# Designing a minibinder against a MerR-family regulator

The target was a MerR-family DNA-binding transcriptional regulator from Actinomycetes, or possibly one domain of it.

Target sequence: MKSTAQAIGEVAGRFGLPANVLRHWESVGLLAPSRAEGRQRRYGPDDVYRIAVILRAKEAGLGLEEIGRMIATKDVGARRDVLRRQQATLARRIAEMQASLRLIECALECDHEDFTQCEDFRAVMTDRLAMAETGTVAETDAGLGGRRPASVMARRPRGGGRRGRAEDSSVCRAT

Starting binder sequence: MLKIIEKDGQIYYIYIAKNGNIFIMYYDKKGRFVFIEYNADGDEIYKDVYEDWTVERHLSLLQ

All structures and changes in binding described here came from computation, not experiment.

## The binder's sheet and the target's Asn20 and Arg23

Trial 1 combined N21R, F35A, Y46Q and L62K. On the binder's sheet, Asn21 had no consistent partner, Phe35 lay against the target's Asn20, and Tyr46 against its Asn20 and Arg23. The binder's helical Leu62 touched the target's His24 and hydrogen-bonded to it through the backbone. The variant was a poorer predicted binder than the starting design and could not be placed reliably. Removing several large packing groups at once may have been the cause.

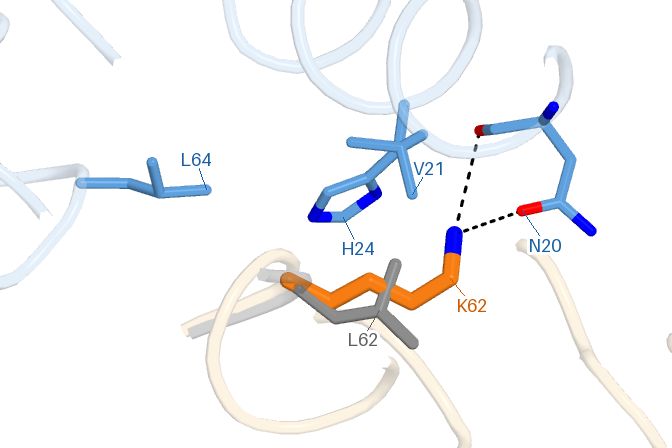
L62K, with the old side chain in gray, the new one in orange, and the target's Asn20, Val21, His24 and Leu64 in blue. Dashes in these pictures mark polar contacts in a single prediction; some don't hold up in repeat predictions, and the text doesn't count them.

Trial 2 made F35L and Y46D, replacing two rings that met the target's Asn20, the latter also reaching Arg23. This variant scored above the starting design and became the working design. The binder's Leu35 still lay against Asn20, while Asp46 formed a salt bridge with Arg23. Charge pairing was a plausible reason, although neither edit was tested alone.

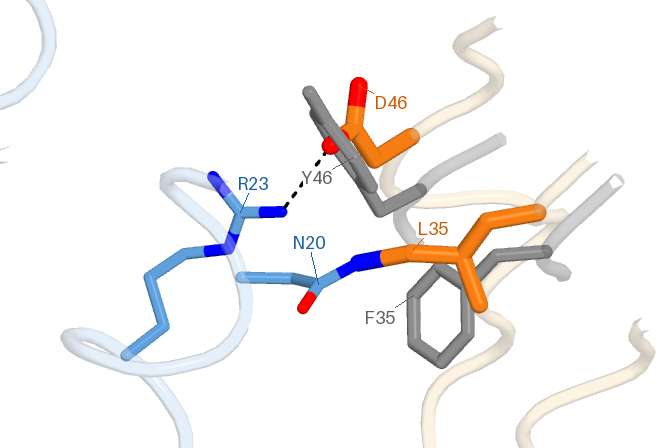
Y46D and F35L beside the target's Asn20 and Arg23.

In trial 3, I45E changed a binder strand residue with no lasting target contact. Predicted binding was about the same, and the edit was not kept. Glu45 found no partner either, which probably explained the indifference.

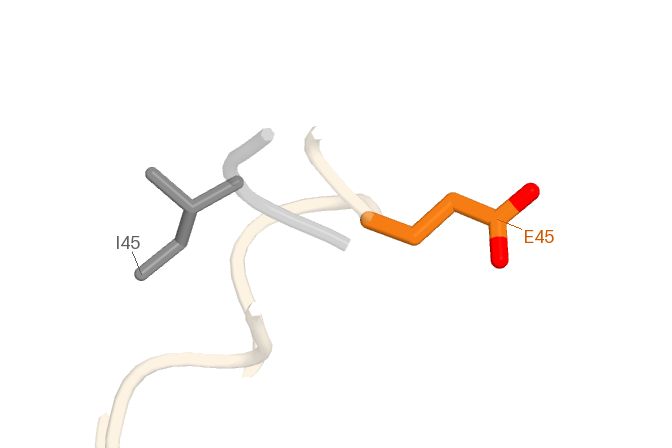
I45E, with the old binder overlaid on the new pose and no target residue near enough to draw.

Trial 4 made E37M, removing a binder glutamate that formed a salt bridge with the target's Arg23. The result was expected to be a much stronger binder and became the working design. Met37 settled against the target's Asn20 and His24. The binder's Asn21 gained hydrogen bonds to the target's His24 and Ser27, and its Asp46 now touched Asn20. With Asp46 already pairing with Arg23, a second acid may have been worth less than a flexible, nonpolar chain that let the surfaces fit closely.

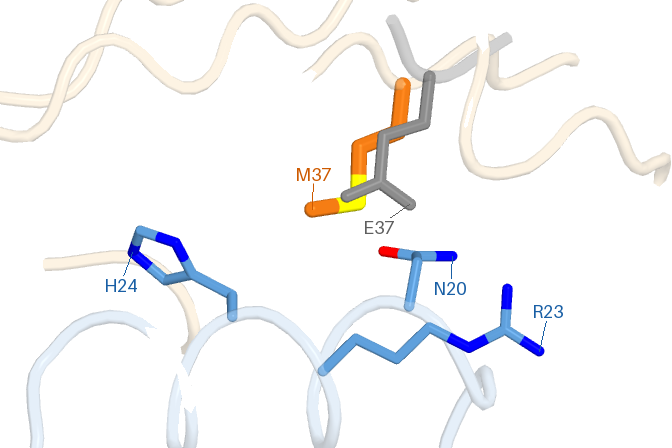
E37M among the target's Asn20, Arg23 and His24.

## The binder's helix and neighbouring strands

Trial 5 joined M37S on the sheet to R57P, L61F and L62F in the helix. The binder's Met37 had covered the target's Asn20 and His24, Arg57 had grazed Gly16, and Leu62 had met His24. Its Leu61 had nestled against the target's Leu17 and Val21, with a backbone hydrogen bond to Trp25. The variant scored far below the working design, and no dependable pose emerged. Proline can disrupt a helix, serine offers little packing surface, and the two rings may have been too bulky.

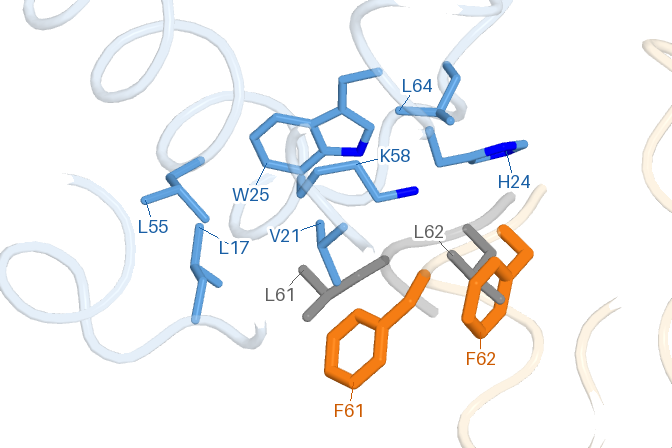
L61F and L62F overlaid on the earlier design's pose, near target residues including Val21, His24 and Trp25.

Trial 6 paired M37L, at the target's Asn20 and His24, with L61V, at its Leu17 and Val21. Although both edits were conservative, this was a far poorer predicted binder, with an uncertain pose. Both positions stayed hydrophobic, suggesting that shape mattered at one or both: leucine is branched where methionine is not, and valine has less reach than leucine.

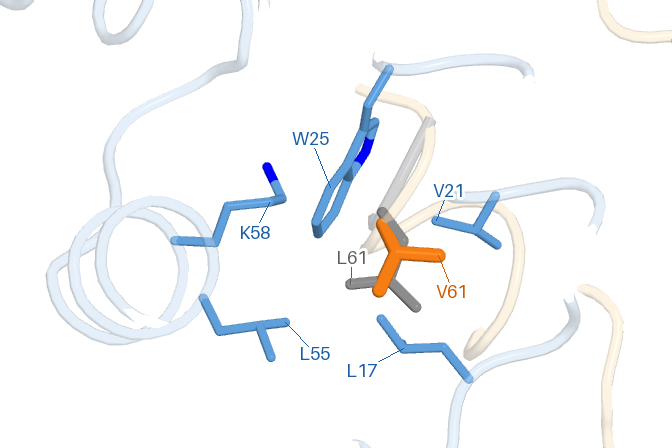
L61V near the target's Leu17, Val21, Trp25, Leu55 and Lys58.

Trial 7 made F23K, L35F, M37N and Y50I across the sheet. The binder's Phe23 had rested on the target's His24, Leu35 on Asn20, Met37 on both, and Tyr50 on Pro18. The variant was expected to be a much weaker binder. Its pose shifted, Asn37 made no persistent contact, and the binder's Asn19 and Asn21 lost their hydrogen bonds to the target. New bonds from the binder's Asp48 to Asn20 and Arg23 apparently could not make up for this.

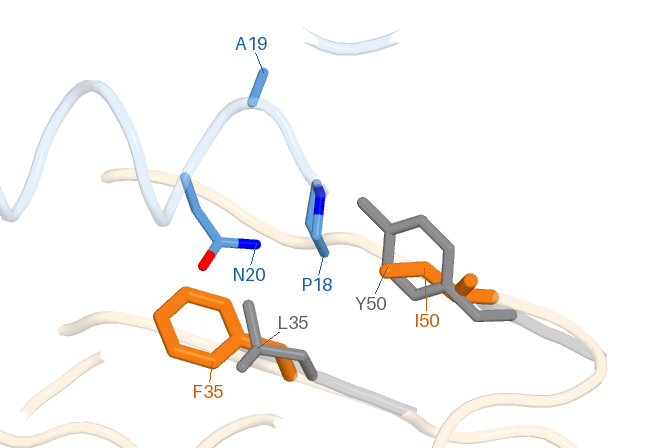
Y50I and L35F beside the target's Pro18, Ala19 and Asn20.

Trial 8 combined N21Q, lengthening the binder side chain that hydrogen-bonded to the target's His24 and Ser27, with L61I, reshaping the one against its Leu17 and Val21. It scored far below the working design and gave no trustworthy pose. Glutamine may have misplaced the amide, or isoleucine, which branches next to the backbone, may have suited the helix and its contact site less well.

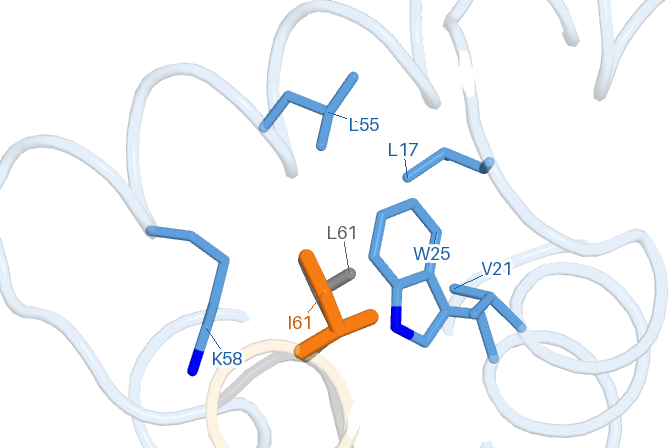
L61I near the target's Leu17, Val21, Trp25, Leu55 and Lys58.

Trial 9 introduced N19Q, L61H, L62F and Q63R. The binder's loop residue Asn19 had hydrogen-bonded to the target's Ser27, Leu61 had met Leu17 and Val21, and Leu62 had met His24. Its terminal Gln63 had shared a backbone hydrogen bond with the target's Leu64. A much weaker binder was predicted, again without a reliable pose. Polar histidine at a hydrophobic site was one possible cause among several.

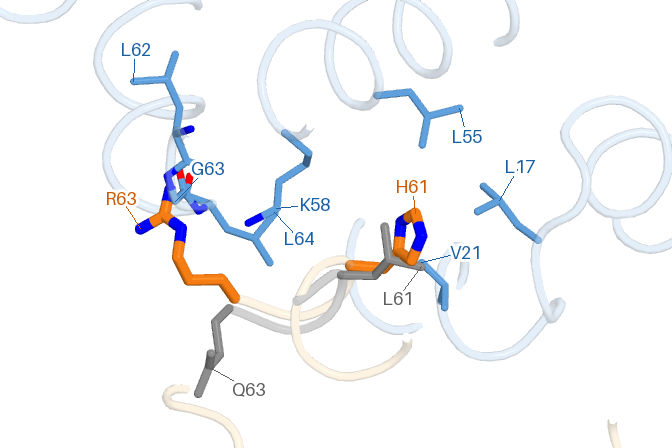
L61H and Q63R overlaid on the earlier design's pose, near target residues including Leu17, Val21, Lys58 and Leu64.

Trial 10 made only H58Y, at a binder helix residue that touched the target's Pro18 and hydrogen-bonded to its Asn20. The variant was a poorer predicted binder. Tyr58 contacted Pro18 and Val21 but lacked the hydrogen bond, and the binder's Leu61 lost touch with the target's Leu17. The larger ring may have crowded the helix out of its best fit.

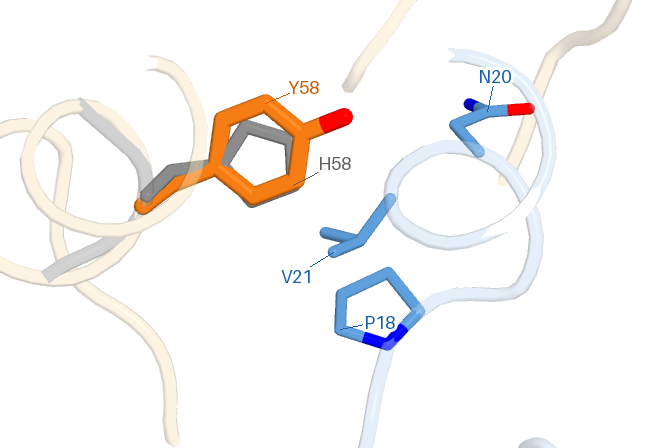
H58Y beside the target's Pro18, Asn20 and Val21.

## Around the target's His24 and Pro18

In trial 11, F23L and Y50S replaced the binder rings lying on the target's His24 and Pro18, respectively. The variant scored far below the working design. Leu23 only brushed the target's Asn20, Ser50 had no regular contact, and the pose moved, costing the binder's Asn21 its hydrogen bonds. The shorter side chains probably left one or both sites poorly supported.

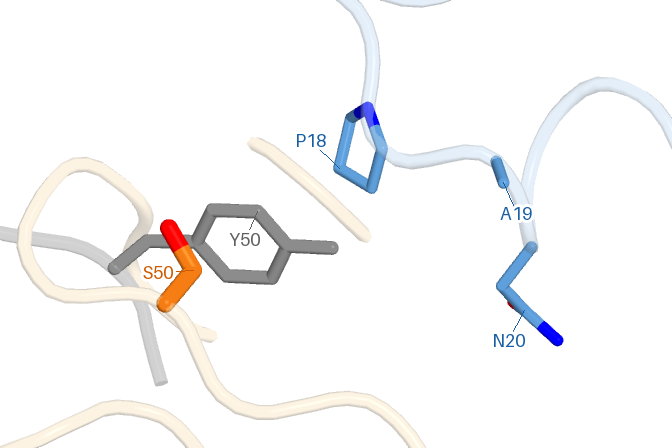
Y50S near the target's Pro18, Ala19 and Asn20.

Trial 12 made F23W and L62G, changing two binder residues that pressed on the target's His24. It was expected to yield a much weaker binder. Trp23 still met His24, but Gly62 kept only the backbone hydrogen bond, and the binder's Asn21 no longer bonded to that histidine. Glycine both removes packing and tends to loosen helices, though the bulkier tryptophan could also have contributed.

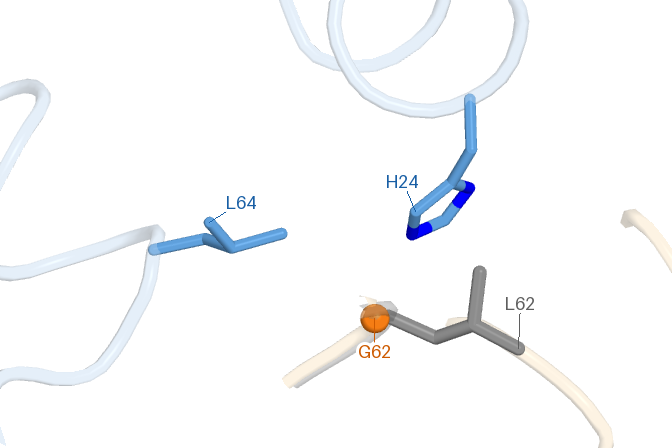
L62G near the target's His24 and Leu64, with the old binder overlaid on the new pose.

Trial 13 combined L35F, I45V, Y50F and Q63P. The binder's Leu35 had touched the target's Asn20, Ile45 had skimmed Arg23, Tyr50 had covered Pro18, and Gln63 had bonded to the backbone of Leu64. The result was a far poorer predicted binder. Both phenylalanines gained contacts, and Pro63 reached the target's His24. However, proline has no backbone amide hydrogen, and the bond to Leu64 vanished, as did backbone bonds from the binder's Ser60 and Leu62 to the target's Lys58 and His24. These losses may have outweighed the added packing.

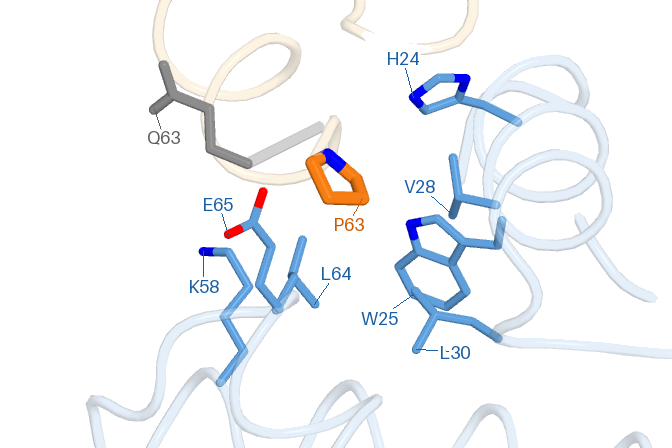
Q63P among target residues including His24, Trp25, Lys58 and Leu64.

Trial 14 paired N19G, at the binder's hydrogen bond to the target's Ser27, with L61E, at its contact with Leu17 and Val21. The variant scored far below the working design. Gly19 lost the hydrogen bond, while Glu61 retained the leucine's contacts. That placed a charge against nonpolar side chains, a likely penalty, although the two edits' effects could not be separated.

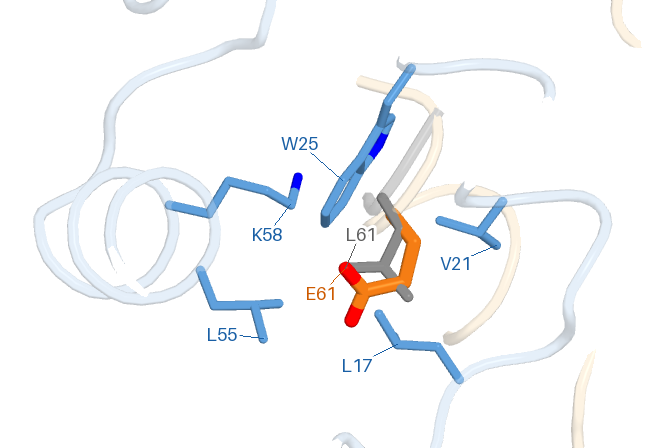
L61E near the target's Leu17, Val21, Trp25, Leu55 and Lys58.

Trial 15 made N19R, F23L, Y50L and Q63E, at binder residues that met the target's Ser27, His24, Pro18 and Leu64, respectively. A much weaker binder was expected. Leu50 and Glu63 preserved their contacts, but Arg19 and Leu23 did not. The pose shifted, breaking the hydrogen bonds of the binder's Asn21 and the salt bridge from its Lys18 to the target's Glu65. The resemblance to trial 11 cast suspicion on their shared F23L, without proving it responsible.

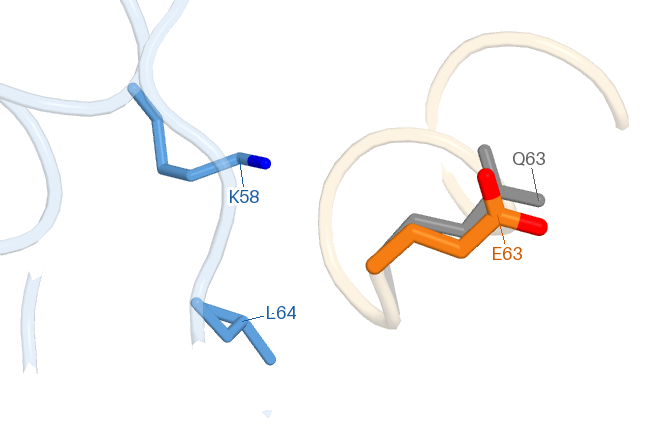
Q63E beside the target's Lys58 and Leu64.

Trial 16 brought together I22T, Y50L, W53M and H58A. The binder's Ile22 had no stable target contact, whereas Tyr50, Trp53 and His58 all touched the target's Pro18, with His58 also bonding to Asn20. This was a better predicted binder, and it became the working design. Leu50 and Met53 still covered Pro18, Leu50 also reached the target's Leu17, and Thr22 and Ala58 made no sustained contact. Elsewhere on the binder, Leu35 reached Pro18, Met37 reached Arg23, and Asp46 traded its packing on Asn20 for a backbone hydrogen bond. Replacing three rings may have relieved crowding, though no single edit could be credited. The hydrogen bond from His58 was evidently dispensable here, which favored bulk as the explanation for trial 10.

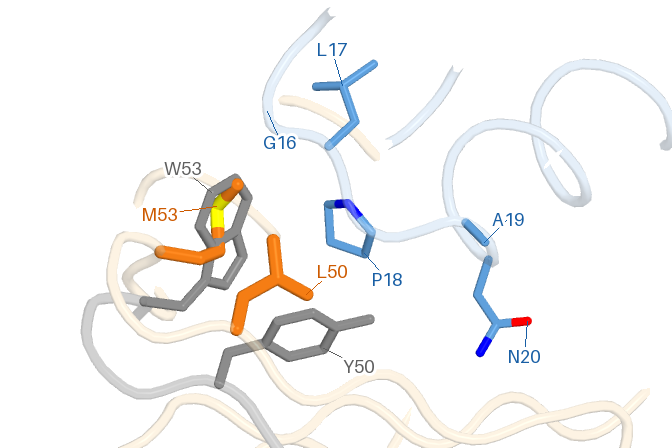
Y50L and W53M around the target's Gly16, Leu17, Pro18, Ala19 and Asn20.

Trial 17 tested F23M, replacing the binder ring on the target's His24. It scored about level with the working design and was not adopted. Met23 maintained the contact, and the binder's Met37 also touched His24. Methionine seemed to have enough reach here, so an aromatic ring was apparently not essential.

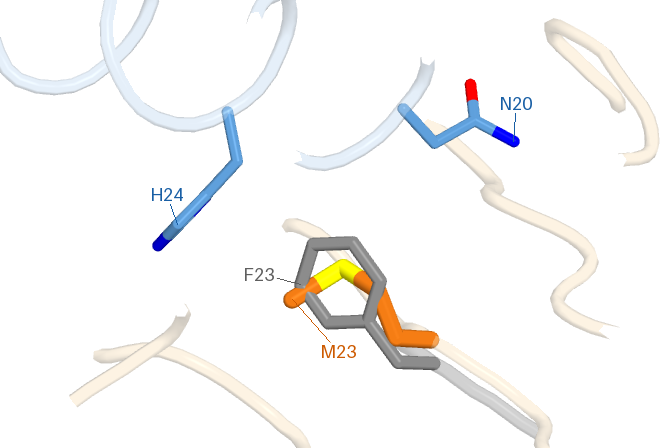
F23M beside the target's Asn20 and His24.

Trial 18 made A17Y and D48N. The binder's Ala17 had only grazed the target's His24, while Asp48 lay against Pro18, Ala19 and Asn20, hydrogen-bonding to the backbone of the latter two and the side chain of Asn20. Predicted binding hardly changed, and the working design stood. Asn48 reproduced those contacts, suggesting that hydrogen bonding mattered more there than charge. Tyr17 added packing on the target's His24 and Val28, and the contacts did not explain why this brought no net gain.

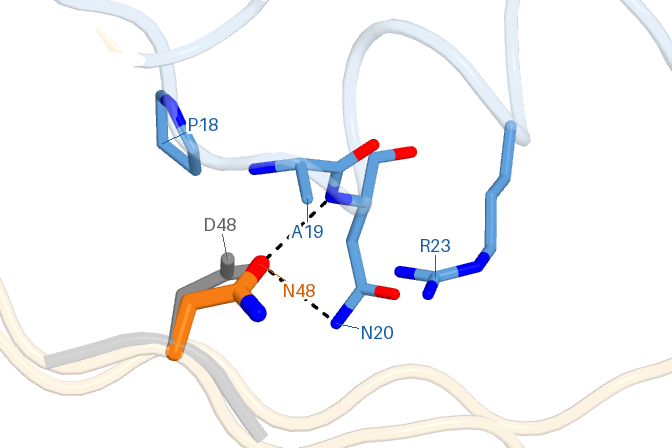
D48N beside the target's Pro18, Ala19, Asn20 and Arg23.

## What this target wants from a binder

The best design came from trial 16 and carried I22T, F35L, E37M, Y46D, Y50L, W53M and H58A. Its interface was modelled with confidence, and it was expected to be a much stronger binder than the starting design.

Final binder sequence: MLKIIEKDGQIYYIYIAKNGNTFIMYYDKKGRFVLIMYNADGDEIDKDVLEDMTVERALSLLQ

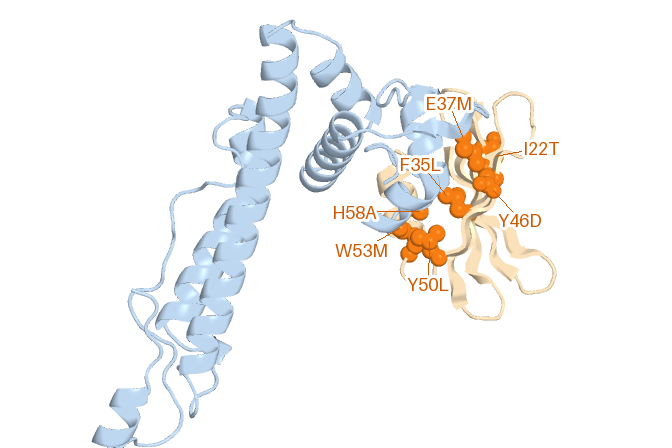
The whole final complex, with the target in pale blue, the binder in pale orange, and side chains that differ from the start as orange spheres.

The predictions favored moderately sized nonpolar side chains, the binder's Leu35, Leu50 and Met53, around the target's Pro18, with a small residue at binder position 58. Beside the target's Asn20 and Arg23, they favored methionine at position 37, the clearest single gain, and aspartate at 46 for the salt bridge. Position 48 accepted aspartate or asparagine as a hydrogen-bonding partner, and position 23 accepted phenylalanine or methionine against the target's His24.

They also favored keeping the binder's Asn19 and Asn21 for hydrogen bonds to the target's Ser27 and His24, and its Leu61 and Leu62 against the target's Leu17, Val21, His24 and Trp25. Every variant that changed one of these residues scored lower, though always with other edits present. Backbone hydrogen bonds from binder positions 60 to 63 and the salt bridge between the binder's Lys18 and the target's Glu65 completed the modelled interface.

The predictions argued against tyrosine at binder position 58 and, less directly, against leucine at 23, charge at 61, and proline or glycine in and just after the helix. Extra contacts did not reliably improve predicted binding, especially when they came at the expense of existing hydrogen bonds.